# Shaping a minibinder against a VapC family toxin

The target was a VapC family toxin from a Bacteroidota type II toxin-antitoxin system: MNKKYILDTCIMLHIVRDSDVWKCVDLEFKPFTDPNEAFLAFVSVGEVLSLAKQLRWKEKKIRRLEEAINKLTILEMTRETISHYVEIDFYSQGKSEDQPLPPGMTARNMSKNDLWIAATAVEVNAEIITTDKDFSHLDKVFCKVHYVDIKNLPK

The starting design was a 65-residue minibinder: MPTLEDLIYIGEKVKNEKLKKAIRYMILLLIQFGEVNDEEIIKEAREVARENGGLDELIRRLKSQ

The site on the target was mostly helical. One stretch ran from Phe42 through Val45, Gly46 and Leu49 to Ser50, Ala52 and Lys53. Another mixed hydrophobic Ile62, Leu65 and Ile69 with polar Glu59, Arg63, Glu66 and Asn70, and led on to Leu72, Ile74 and Glu76.

Every structure and outcome here was computed, and none was measured. Each mutant was built from the best design so far, called the parent sequence, and compared with it.

## The binder's first two helices

With K13T and K18R in place, predicted binding was weaker than for the parent sequence. The mutations removed a positive charge from helix 1 and reshaped one on helix 2. Neither this mutant nor the starting design could be placed reliably on the target, so no contacts explained the difference.

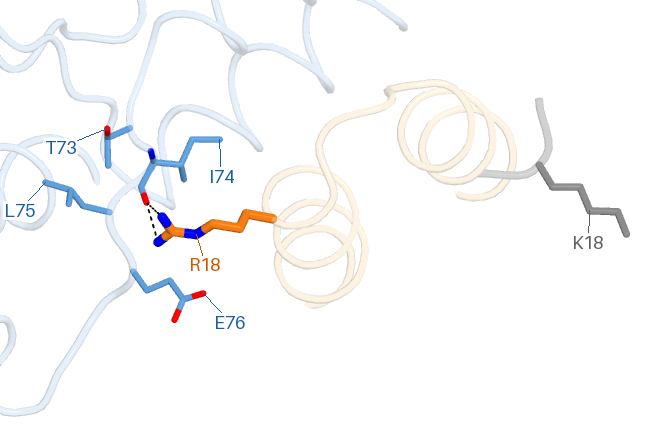
K18R near target Thr73, Ile74, Leu75 and Glu76, with the old binder laid onto the new pose, the old side chain in gray, the new one in orange and target residues in blue. Here and below, any dashes link polar atoms that lie close in one sampled model; a bond that most other predictions lack is treated as absent in the text.

Modelled binding was reduced after E5S and Y9K. Together they made helix 1 more positive and took away an aromatic ring, but the binder's position remained uncertain.

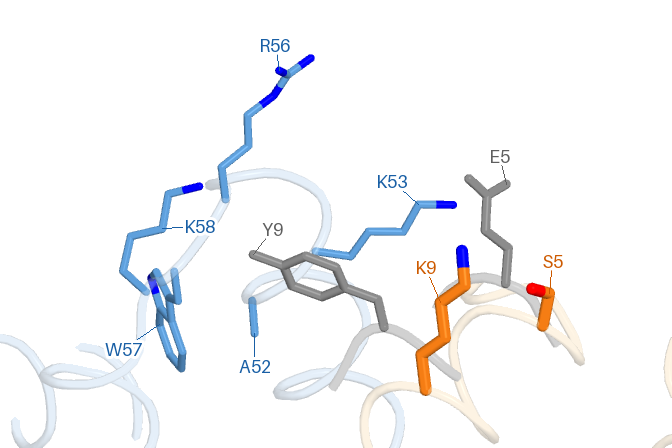
Y9K and E5S beside target Ala52, Lys53, Arg56, Trp57 and Lys58.

For the I23A and Y25F mutant, binding was expected to deteriorate. Helix 2 lost some hydrophobic bulk and a hydroxyl group, again with no dependable structure to interpret. The starting design stayed on as the parent sequence.

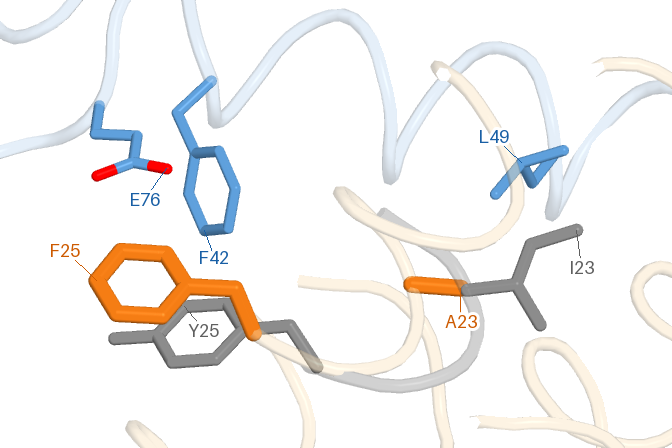
Y25F and I23A with target Phe42, Leu49 and Glu76.

The mutant carrying Y9W and K15E was predicted to associate more readily than the parent sequence, and it settled into a well-defined position. Binder Trp9 lay against target Ala52 and Lys53, while Glu15, in the loop after helix 1, made a backbone hydrogen bond to target Glu66. A broad indole ring suits an alanine methyl group and a lysine's hydrocarbon stem, which may have helped, although neither mutation was tested alone. Both were carried forward.

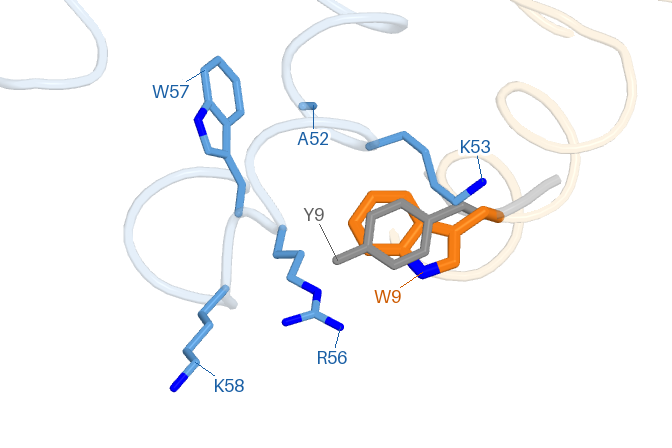
Y9W among target Ala52, Lys53, Arg56, Trp57 and Lys58.

## Around target Ile62, Lys53 and Phe42

Setting K13D and Y25H against the new parent sequence gave the parent a large predicted advantage. Binder Lys13 had rested on target Ile62, and Tyr25 on target Phe42, whereas the mutant had no reliable placement. Aspartate lacks the long carbon chain that lets lysine cover a hydrophobic neighbour, which was one possible cause.

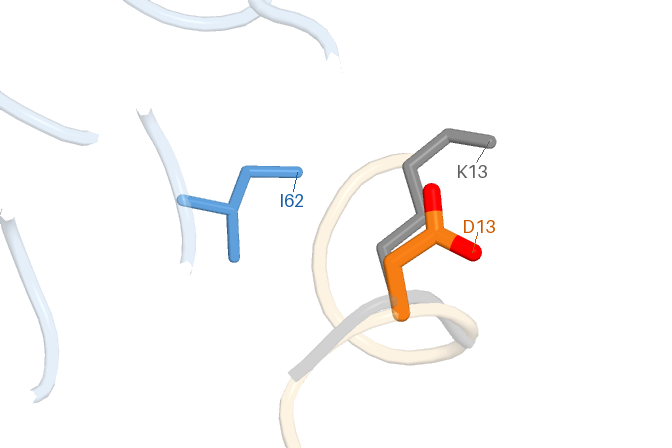
K13D next to target Ile62.

Judged against the parent sequence, the D6L and L7I mutant had a far looser modelled hold. Binder Asp6 had formed a salt bridge with target Lys53, while Leu7 only grazed target Leu49. Leucine cannot pair with a charge, but with the mutant's position unresolved, that loss could not be separated from the effect of putting a beta-branched isoleucine in the helix.

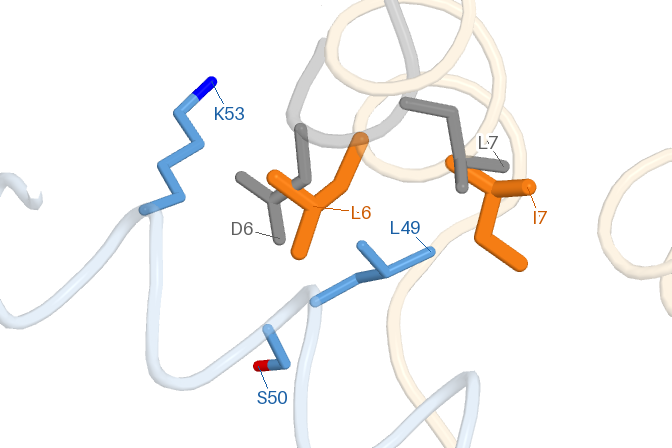
D6L and L7I with target Leu49, Ser50 and Lys53.

With E5I and D6E in place, computed binding was much weaker. Binder Glu5 had only brushed target Lys53, the salt-bridge partner of Asp6. Glutamate preserved the negative charge at position 6 on a longer arm, yet the complex became uncertain, so that charge alone was not enough to sustain this pair.

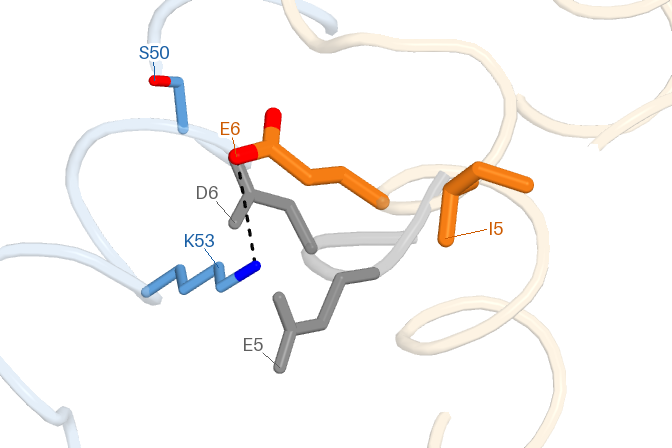
D6E and E5I near target Ser50 and Lys53.

Predicted binding fell sharply after M26K and A49I, leaving no trustworthy arrangement. Binder Met26 had covered target Phe42, Val45, Gly46 and Leu49, while Ala49 on binder helix 3 had no consistent contact. Pushing a charge into that hydrophobic patch was the likelier problem, though a bulkier residue in helix 3 could also have disturbed the fold.

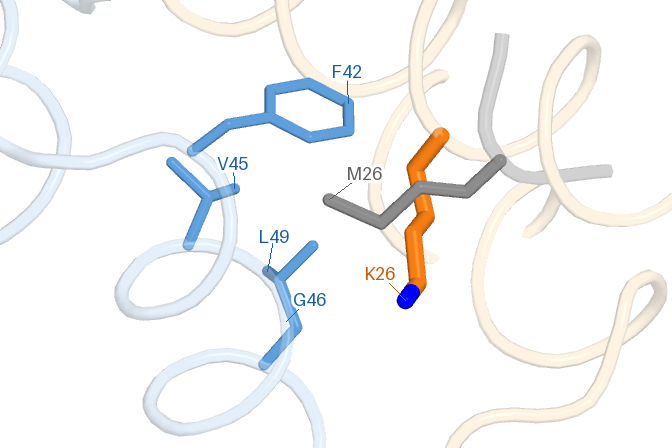
M26K with target Phe42, Val45, Gly46 and Leu49.

For the E5K and D6L mutant, binding was expected to deteriorate greatly. Both acidic side chains near target Lys53 were gone, and one had become positive. Repulsion may have replaced the salt bridge, but the model was too uncertain to show it.

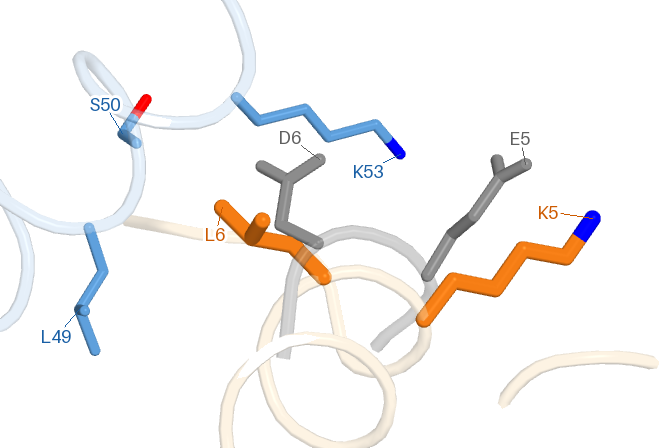
D6L and E5K beside target Leu49, Ser50 and Lys53.

## Helix 2 and the surface around target Ile69

The W9G and K18Y mutant was predicted to associate far less readily than the parent sequence and had no clear docking position. Glycine removed the ring that had covered target Ala52 and Lys53, and it also tends to destabilize helices. Binder Lys18 had leaned on target Ile69 and hydrogen-bonded to the backbone of Leu72, a combination that stiff tyrosine might not reproduce.

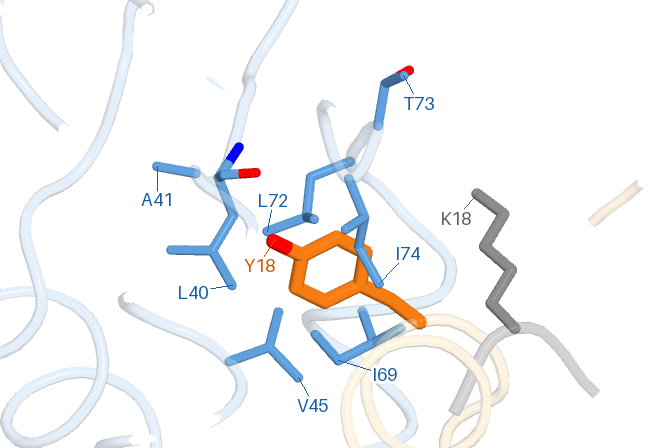
K18Y, with the mutant laid onto the earlier design's pose, near target residues including Val45, Ile69, Leu72 and Ile74.

Comparing K18E and L19Y with the parent sequence strongly favored the parent in computed binding. Binder Leu19 had nestled against target Leu65, Glu66 and Ile69, where tyrosine may have been too large. Glutamate at 18, meanwhile, could not donate lysine's hydrogen bond. No reliable complex emerged to distinguish these explanations.

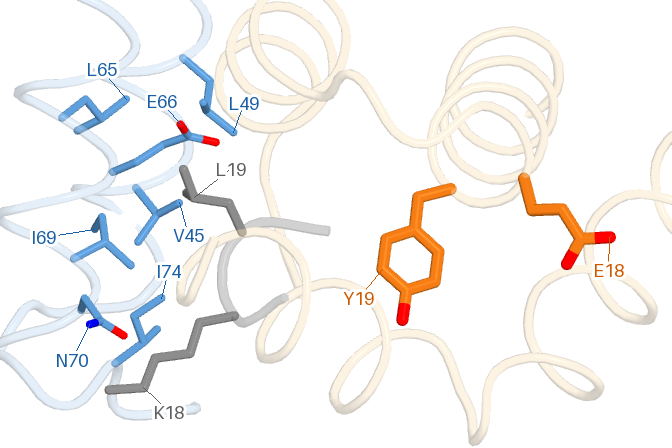
L19Y and K18E, with the mutant laid onto the earlier design's pose, near target residues including Leu65, Glu66, Ile69 and Asn70.

The A22L and F33R mutant had a firmer predicted hold than the parent sequence. Binder Ala22 had scarcely reached target Phe42 and Val45, whereas Leu22 packed against target Ile74. Position 33 made no lasting target contact before or after, so better hydrophobic filling at 22 was the more plausible, though unisolated, cause.

Elsewhere, binder Glu5 and Glu15 gained packing against target Lys53 and Arg63, respectively, and Tyr25 gained a hydrogen bond to target Glu76. Binder Leu19 lost its packing against target Ile69, as did Ile23 against target Leu49. Both mutations joined the parent sequence.

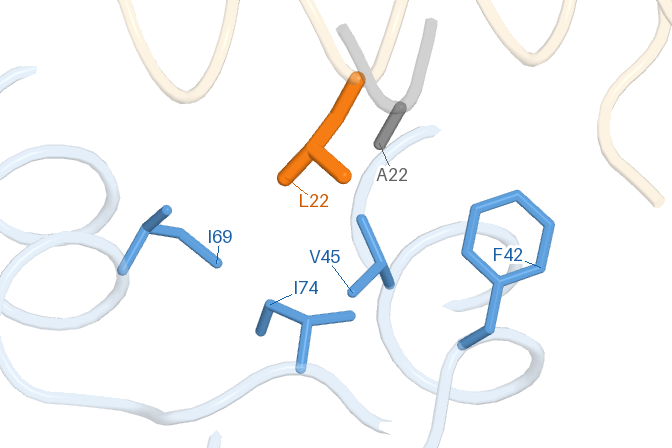
A22L among target Phe42, Val45, Ile69 and Ile74.

## Along the target helix from Phe42 to Lys53

With P2Y and M26Y in place, modelled binding was much weaker and the binder's placement was unclear. Binder Pro2 had sat against target Gly46 and Ser50, and Met26 also covered Gly46. A glycine lets a partner approach the helix closely, so two bulky rings may have crowded this surface.

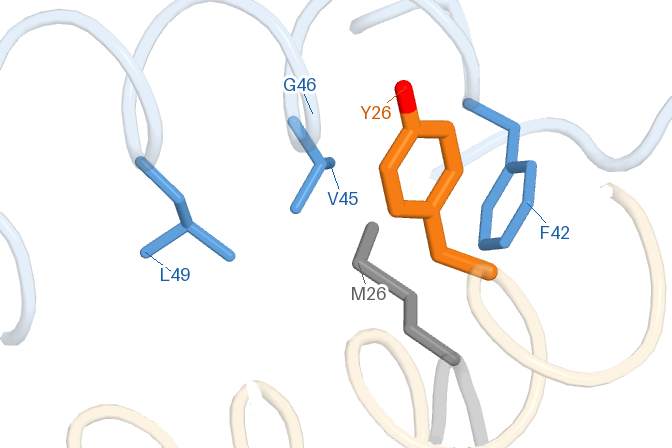
M26Y with target Phe42, Val45, Gly46 and Leu49.

Predicted binding improved greatly after D6L and Y25Q, and both were kept. Binder Asp6 had made a hydrogen bond to target Ser50 and a salt bridge to Lys53. Leu6 gave up those bonds but still packed against both residues and also reached target Leu49. Gln25 retained tyrosine's contact with target Phe42 and its hydrogen bond to Glu76. Binder Leu22 and Ile23 gained packing against target Phe42 and Leu49, respectively, while Glu5 lost its packing and salt bridge with target Lys53, and Trp9 its packing against target Arg56.

The interface appeared to trade charge pairs for hydrophobic contact. Yet D6L had already featured in two heavy predicted losses, alongside L7I and E5K. Its value may have depended on its companion or on the updated parent sequence, or Y25Q may have supplied much of the gain.

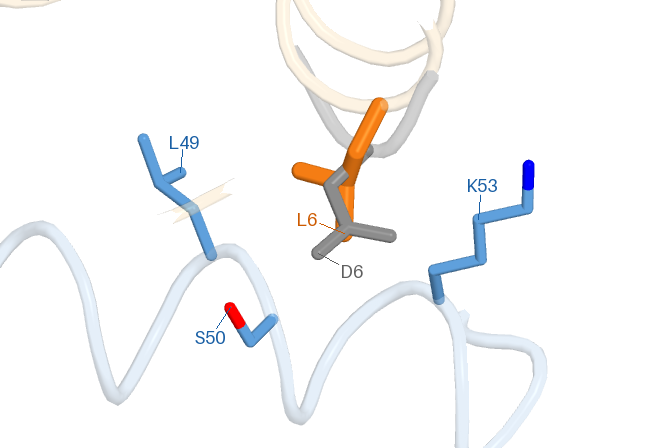
D6L beside target Leu49, Ser50 and Lys53.

## The binder loop and the target helix around Arg63

For the E5Q and E15Q mutant, binding was expected to worsen markedly. Binder position 5 had no stable contact in either form, but Glu15 had packed against target Arg63 and formed a salt bridge with it. Gln15 kept only the backbone hydrogen bond to target Glu66. Losing Arg63 seemingly outweighed both relief from the like charge of target Glu59 and a regained contact between binder Met26 and target Leu49, although E5Q may have contributed.

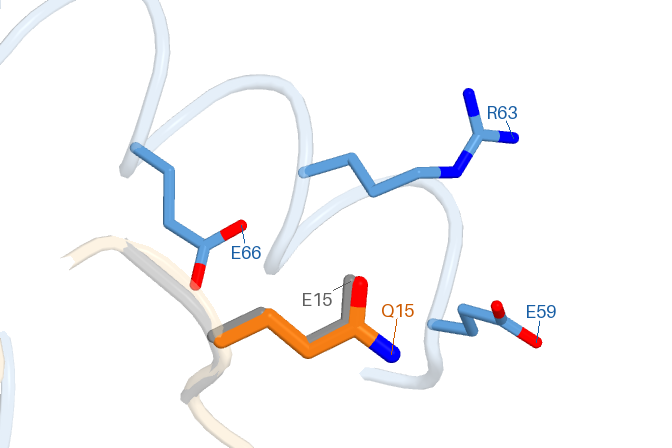
E15Q with target Glu59, Arg63 and Glu66.

The K13A and V14T mutant was predicted to associate much less readily, with no dependable position on the target. Binder Lys13 had covered target Ile62 and made a backbone hydrogen bond to Arg63, while Val14 lightly touched target Arg63 and Glu66. Alanine may have been too short to cover Ile62, or polar threonine may have unsettled the loop.

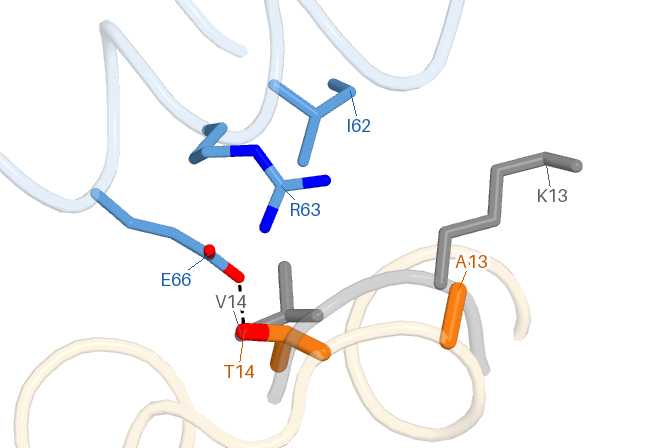
V14T and K13A near target Ile62, Arg63 and Glu66.

Between the K18T and L29F mutant and the parent sequence, computed binding heavily favored the parent. Binder Thr18 still touched target Ile69 but lost lysine's hydrogen bonds to the backbone of Ile69 and Leu72, probably for lack of reach. Binder Leu29 had skimmed target Phe42, and the larger Phe29 made no persistent contact.

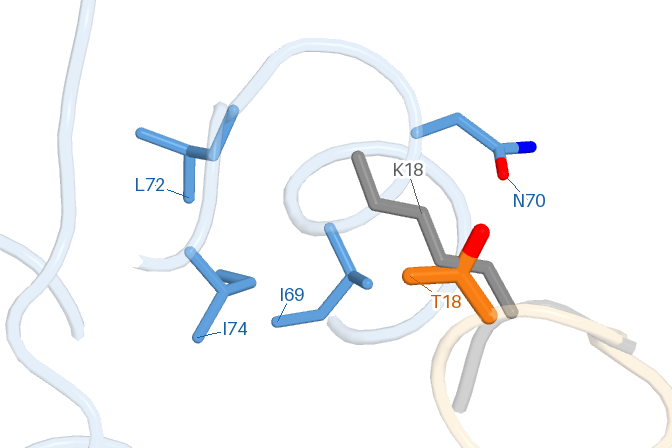
K18T beside target Ile69, Asn70, Leu72 and Ile74.

## The whole interface

The best design combined Y9W, K15E, A22L, F33R, D6L and Y25Q, and was predicted to bind far better than the start: MPTLELLIWIGEKVENEKLKKLIRQMILLLIQRGEVNDEEIIKEAREVARENGGLDELIRRLKSQ

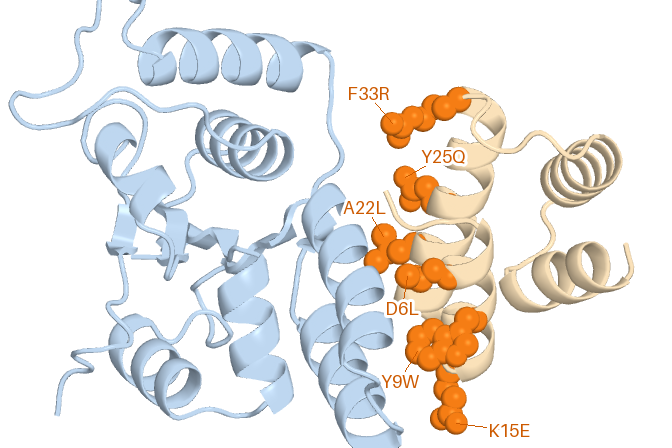
The final complex, with the target in pale blue, the binder in pale orange and side chains that differ from the start as orange spheres.

The predictions favored a broad hydrophobic face spanning two binder helices. On helix 1, Leu6 and Ile10 met target Leu49, Trp9 covered Ala52 and Lys53, and Ile10 and the long stem of Lys13 met Ile62. On helix 2, Leu19 met target Leu65, Ile23 met Leu49, and Leu22 and flexible Met26 shared Phe42 and Val45, with Leu22 also reaching Ile74. Compact Pro2 sat against target Gly46.

Around that face, the favored design had an acid at binder position 15 for target Arg63, a long hydrogen-bond donor at 18 for the target backbone, and amides at 16 and 25 for target Asn70 and Glu76. Salt bridges to target Lys53 appeared dispensable.

Because mutations came in pairs, the warnings for single positions remained inferences. The predictions argued against a charge or a bulky ring at binder position 26, large rings at 2 and 19, small residues at 9 and 13, neutralizing Glu15, and replacing Lys18.